The surface covered by this nanobody is a stretch of strands and adjoining loops on an MmcQ/YjbR family DNA-binding protein from Caulobacter. It mixes hydrophobic side chains with acidic and basic ones.

Target: MTPEAFRKLVLSFPRAREREVLGTREYRVRDRAFATWGWPQDGWITVKVPASEQEAFIRRYAACQSIPGRPGVMRLYLADVEENDIRPVVDAAWKLAVALD

Starting nanobody: EVQLVESGGGLVQPGGSLRLSCAASGSTISDYTLAWYRQAPGKGRELVAGIKPLGSTVYADSVKGRFTISRDNAKNTLYLQMNSLRPEDTAVYYCAFSRLSLGLRPSEVYWGQGTLVTVSS

Predicted structure:
Amino acid sequence: MTPEAFRKLVLSFPRAREREVLGTREYRVRDRAFATWGWPQDGWITVKVPASEQEAFIRRYAACQSIPGRPGVMRLYLADVEENDIRPVVDAAWKLAVALD
Amino acid sequence: EVQLVESGGGLVQPGGSLRLSCAASGSTISDYTLAWYRQAPGKGRELVAGIKPLGSTVYADSVKGRFTISRDNAKNTLYLQMNSLRPEDTAVYYCAFSRLSLGLRPSEVYWGQGTLVTVSS
Repeated sequence: MTPEAFRKLVLSFPRAREREVLGTREYRVRDRAFATWGWPQDGWITVKVPASEQEAFIRRYAACQSIPGRPGVMRLYLADVEENDIRPVVDAAWKLAVALD
Repeated sequence: EVQLVESGGGLVQPGGSLRLSCAASGSTISDYTLAWYRQAPGKGRELVAGIKPLGSTVYADSVKGRFTISRDNAKNTLYLQMNSLRPEDTAVYYCAFSRLSLGLRPSEVYWGQGTLVTVSS
């Protein structure tokens, strides 16, 4: 999916807001970022889900990759995913951010 | 606590070259997004160049083809090679480091104190 489609998807979640930090777009609820675009380089996204859910997402979606040393954090190359595949992952990330509120 | 120290600034003639360094202590930089900013007298701070963990780079249009950003993760150091320097490149140059911050508060950007570059005949 395109970066603009991803932005629209993430900002469709209640209280989600965007900010830019050194060329990375952060999507957050209050001060808790749950997704990014542009890390570890342009075209990649990151999402933070509960660590207990991460393994199931990796098994279900081949595009999800773990990041060593960052439990619950996954990265994906955005061009390789469709909205219907990523929406459950973004929803889980948003729910975690709201629950920690 | 991450601390950043810039070096390599100085006085140089137009057409000359300088290499800036930014040494980090207190954390390894391999998963940081790194950048050089500059601030000329009477102007705001502007992005010069950035480099992401997997090597994506960005350059201000005014420095493309003349400046090269690079990183040495083993030395915990960021570099800016500046060639074909012009008087309008005169500024204080700052390094900035940001680590991916998911679930953390607040997102952290670390700044150096700056190194002066003067390009004058």

Residues are numbered sequentially along each chain, with no antibody numbering scheme. All structures and changes in binding here come from computation, not experiment. Each variant edits the nanobody and is compared with the baseline, the best design so far.

## Positions 33 and 99

Editing T to S at position 33 and R to N at position 99 leaves the ranking about level. In CDR3, N99 replaces a like-charge encounter with target R70 with a hydrogen bond. In CDR1, however, S33 only grazes target L22, and binder D31 loses its salt bridge to target R70. These effects may cancel.

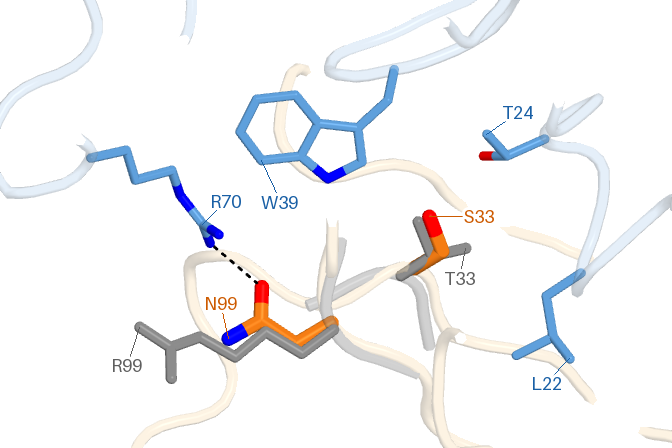
T to S at position 33 and R to N at position 99 near target L22 and R70, with old side chains gray, new ones orange and target residues blue. Here and below, any dashes link polar atoms that lie close in one sampled model; the text counts only contacts that most of the models share.

## Positions 97 and 100

F to V at position 97 with L to T at position 100 brings no clear predicted change. Position 97 hardly touches the target either way. The shorter T100 gives up target T36 and T46 but keeps W39 and a backbone hydrogen bond to R70. Binder L102 picks up target T36, perhaps compensating.

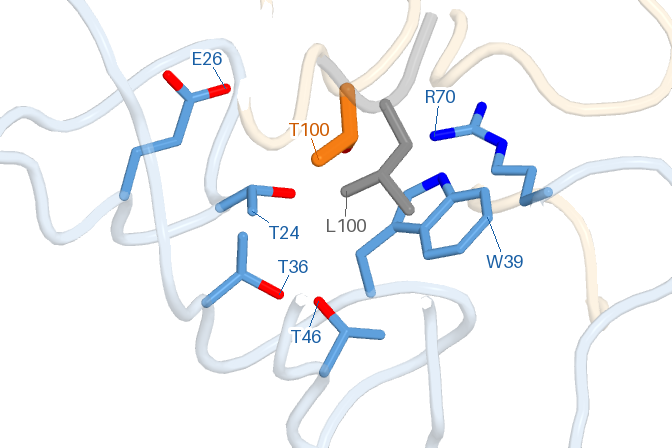
L to T at position 100, with target T36, W39, T46 and R70.

## Positions 52, 99 and 104

With K to L at position 52, R to Y at position 99 and L to S at position 104, the design ranks far worse. No reliable pose emerges. In the baseline, CDR2's K52 hydrogen-bonds to the backbone of target G23 and G38 and forms a salt bridge with D42. Leucine can do neither, though the other edits may contribute.

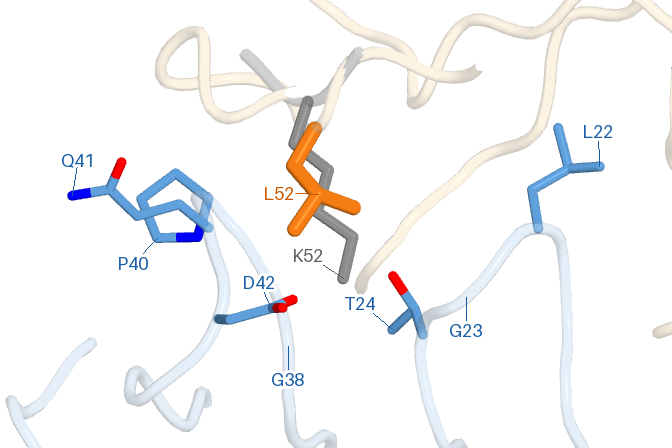
K to L at position 52, laid onto the baseline pose by target G23, G38 and D42.

## Positions 31, 101 and 103

D to T at position 31, S to P at position 101 and G to R at position 103 produce a large predicted loss. Binder P101 gains contact with target W39 and T46, but T31 gives up the bonds to target W39 and R70. Binder R103 also loses glycine's backbone pairing with target A33. The lost polar bonds plausibly outweigh the new packing.

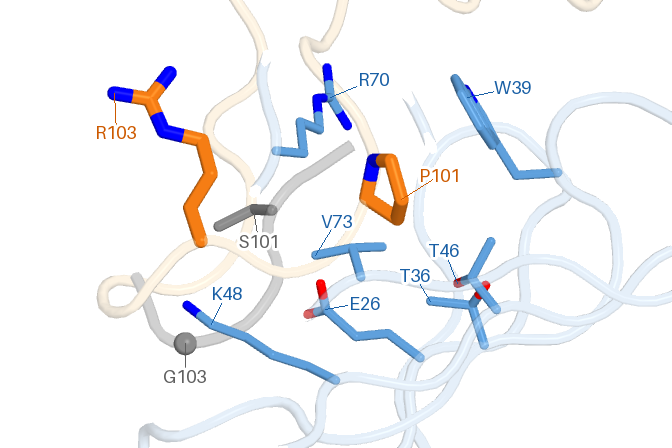
S to P at position 101 and G to R at position 103, with target W39, T46 and K48.

## Positions 52, 53 and 104

This variant combines K to L at position 52, P to V at position 53 and L to S at position 104, and badly underperforms in silico. Again it cannot be placed with confidence. Besides the lysine, it removes a proline that rested against target W39 and P40.

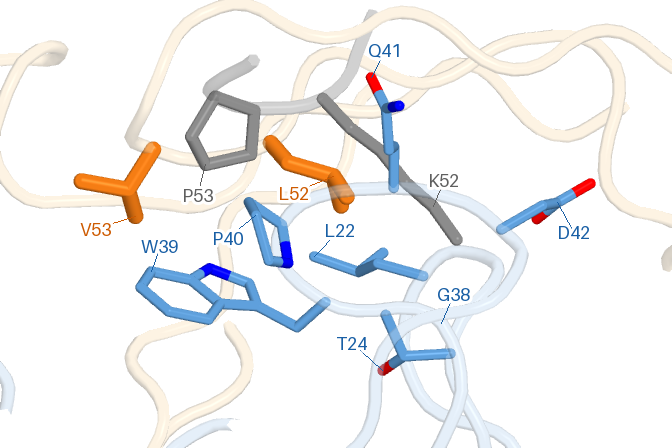
K to L at position 52 and P to V at position 53, near target W39, P40 and D42.

## Positions 56 and 102

After S to G at position 56 and L to M at position 102, the modelled interface improves. Binder G56 still hydrogen-bonds to target Q41, now through its backbone. M102 keeps leucine's contacts with target A33, F34, A35, K48 and V73 and adds T36, T46 and V47. A longer, flexible side chain seems to suit these strands, although neither edit is tested alone. Both enter the baseline.

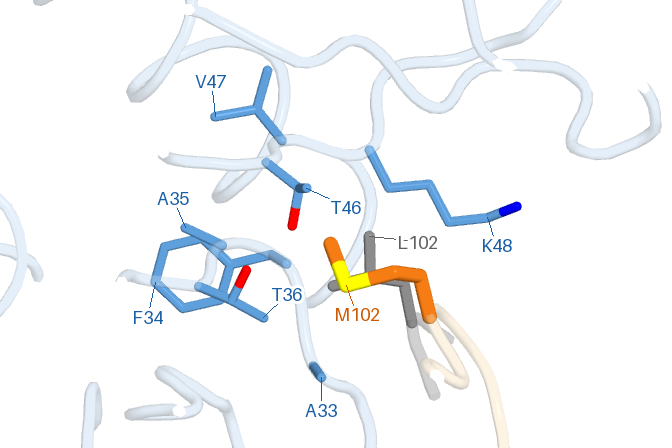
L to M at position 102, with target A33 to T36 and T46 to K48.

## Positions 33 and 104

T to R at position 33 plus L to R at position 104 is predicted to bind much more weakly. Binder R33 looks well placed, reaching beyond target L22 to hydrogen-bond with T24 and pair with E26. But R104 loses leucine's packing against target R32 and L100, binder D31 loses its bond to target W39, and binder M102 leaves target T46. The contacts do not readily explain so large a drop.

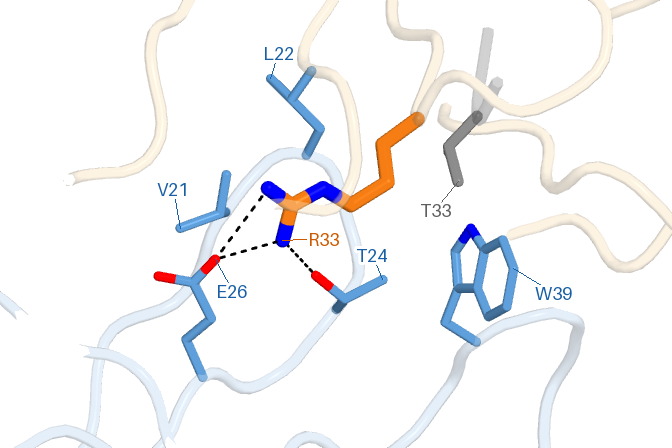
T to R at position 33, with target L22, T24, E26 and W39.

## Positions 96, 98 and 99

Together, A to L at position 96, S to R at position 98 and R to K at position 99 rank about the same as the baseline. Binder R98 gains a salt bridge to target E26 while binder S107 loses its hydrogen bond there, possibly an even trade. L96 loosens contact with target L22, and K99 still puts positive charge beside target R70.

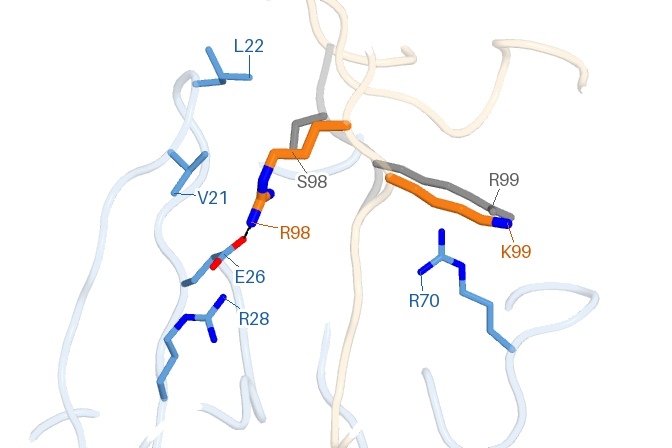
S to R at position 98 and R to K at position 99, with target V21, E26 and R70.

## Positions 97 and 107

A predicted loss follows F to P at position 97 and S to D at position 107. Binder S107 had hydrogen-bonded to target E26 and, through its backbone, to R19. Neither new residue holds a steady contact. Aspartate may be repelled by that glutamate, and proline may distort the base of CDR3.

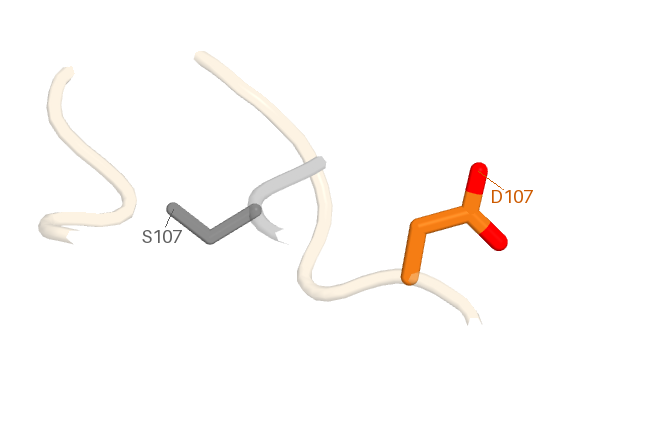
S to D at position 107, with the old binder laid onto the new pose and no target residue close enough to draw.

## Positions 31 and 104

The design ranks worse with D to L at position 31 and L to F at position 104. Binder L31 cannot form the salt bridge to target R70, and the backbone bond to W39 also disappears. Despite its bulk, F104 only brushes target R32, where leucine sat snugly.

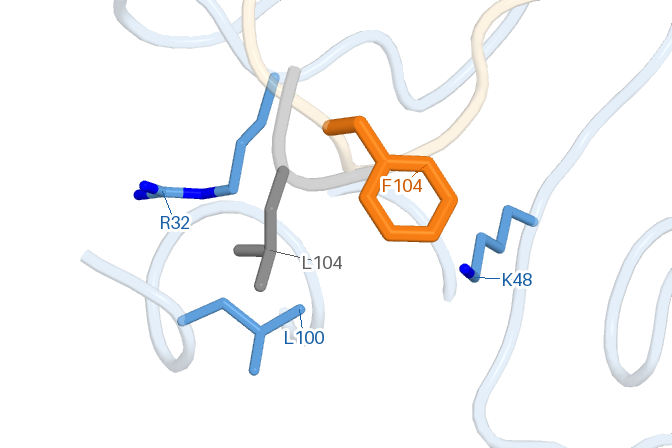
L to F at position 104, with target R32, K48 and L100.

## Positions 52 and 101

Pairing K to L at position 52 with S to D at position 101 gives a large predicted loss. Binder S101 had little contact to lose, yet no dependable pose is found. The same leucine edit has now failed with different partners, which points to the lysine's polar bonds as an anchor.

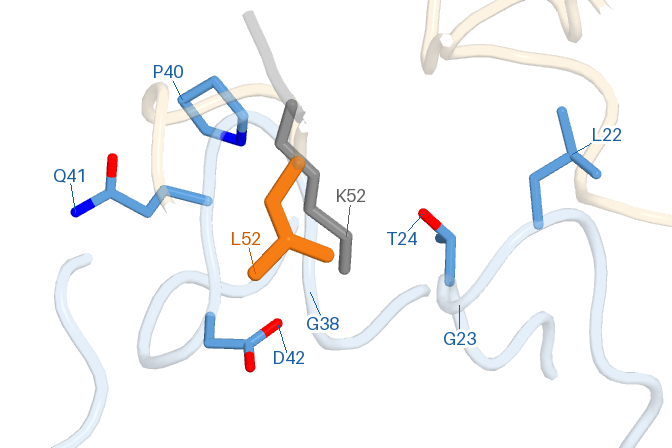
K to L at position 52, laid onto the baseline pose near target G23, G38 and D42.

## Positions 106 and 107

P to R at position 106 with S to G at position 107 underperforms in silico. Binder P106 lay against target D31, which arginine scarcely reaches despite its complementary charge. G107 loses the hydrogen bonds to target R19 and E26. Removing proline and adding glycine may also loosen the loop.

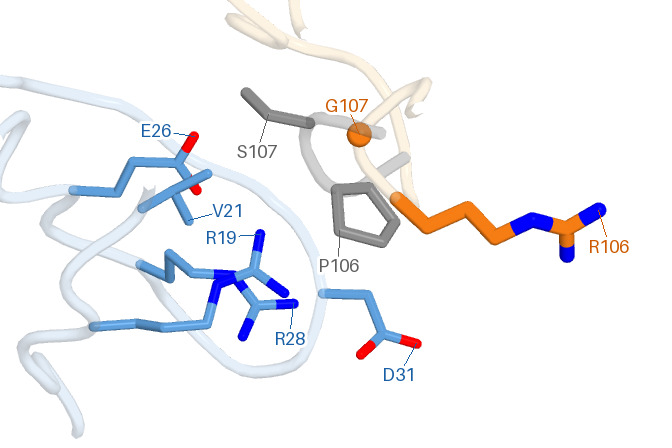
P to R at position 106 and S to G at position 107, with target R19, E26 and D31.

## Positions 55 and 100

G to V at position 55 and L to R at position 100 rank far worse. With no trustworthy pose, the cause is uncertain. Arginine would bring positive charge near target R70, where leucine nestled against T36, W39 and T46, and valine could strain the CDR2 turn.

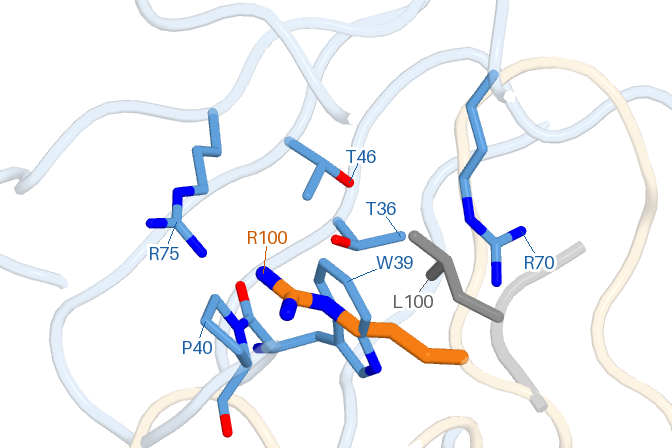
L to R at position 100, laid onto the baseline pose by target T36, W39 and R70.

## Positions 33, 34 and 104

The combination of T to R at position 33, L to M at position 34 and L to R at position 104 outperforms the baseline in silico. Binder R33 pairs with target E26 and hydrogen-bonds to the backbone of V21. Binder M102 gains a backbone bond to target K48, although binder G103 loses its bond to target A33 and R104 sits near the like-charged target R32.

Only M34 separates this variant from the earlier double arginine that fared so poorly. It makes just glancing contact with target L22, so it may act indirectly by repositioning CDR1. All three edits are carried forward.

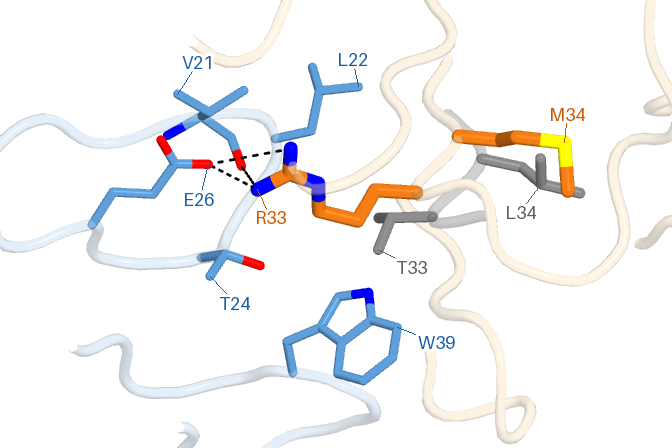
T to R at position 33 and L to M at position 34, with target V21, L22 and E26.

## Positions 106 and 107 again

With P to L at position 106 and S to A at position 107, the modelled interface deteriorates sharply. Binder L106 preserves contact with target D31, but A107 loses the bonds to target R19 and E26, and binder R33 lets go of target V21's backbone. Serine's small hydroxyl group again appears to matter.

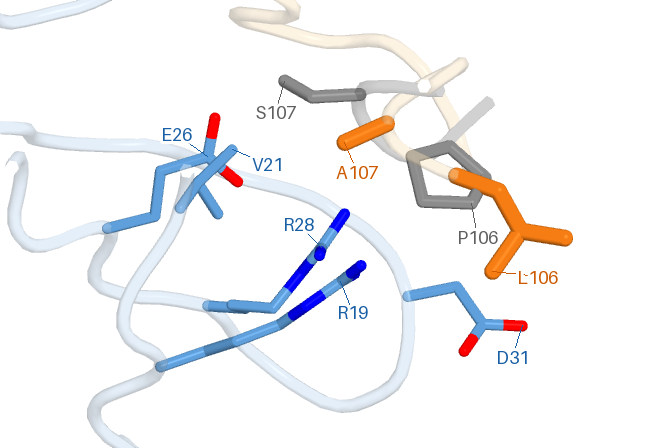
P to L at position 106 and S to A at position 107, with target R19, E26 and D31.

## Positions 58 and 108

V to K at position 58 and E to R at position 108 yield a predicted gain. Neither original residue had a steady target contact. Binder K58 now forms a salt bridge with target D42, which binder K52 also engages. That is the likelier cause, since R108 stays clear of the target, but the edits are not separated. Both join the baseline.

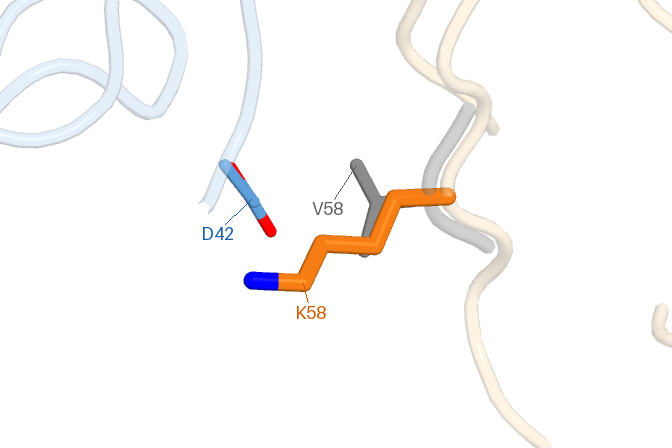
V to K at position 58, with target D42.

## Positions 100 and 103

L to V at position 100 with G to A at position 103 is predicted to bind far more weakly. Binder V100 keeps target W39 and R70 but loses E26 and T36, while binder M102 slips off target T36 and T46. Threonine at position 100 was tolerated in an earlier baseline, so shortening alone may not be responsible. A103 hardly meets the target and may restrict a backbone shape that glycine allows.

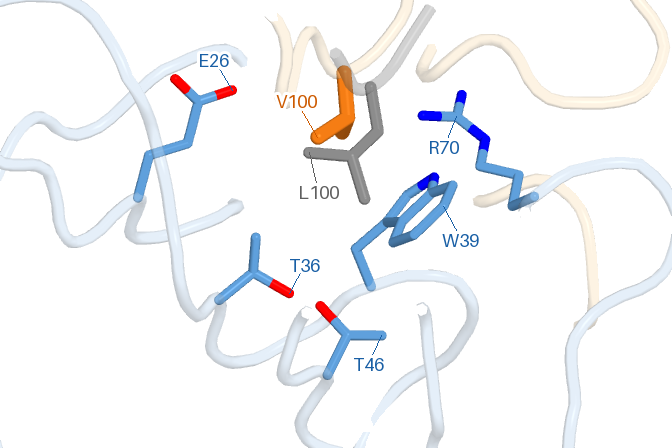
L to V at position 100, with target E26, T36 and W39.

## What the target favors

The best design is the baseline that gained K58 and R108, and it also carries R33, M34, G56, M102 and R104. It ranks far better than the start, with a confidently predicted interface.

Final nanobody: EVQLVESGGGLVQPGGSLRLSCAASGSTISDYRMAWYRQAPGKGRELVAGIKPLGGTKYADSVKGRFTISRDNAKNTLYLQMNSLRPEDTAVYYCAFSRLSMGRRPSRVYWGQGTLVTVSS

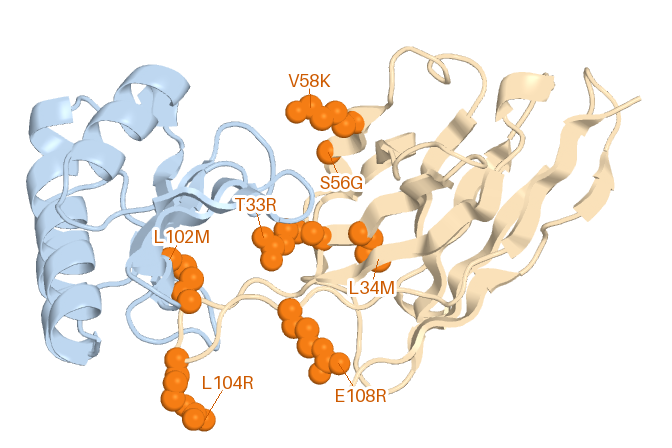
The final complex, with the target pale blue, the binder pale orange and side chains that differ from the start as orange spheres.

The predictions favor positive charge facing the target's acidic residues: binder K52 and K58 at target D42, and binder R33 at target E26, the latter only when accompanied by M34. They also favor keeping binder D31 opposite target R70, and the small, polar S107 beside target R19 and E26.

Hydrophobic side chains carry much of the rest. Binder M102 spreads across the target's strands, binder L100 and P53 meet target W39, and binder Y37 rests against target L22.

The edits to avoid, though always tested in combination, are leucine at binder position 52, arginine at 100, and replacements for binder D31, G103 or S107. Even an attractive new salt bridge brings a predicted gain only in some sequence contexts.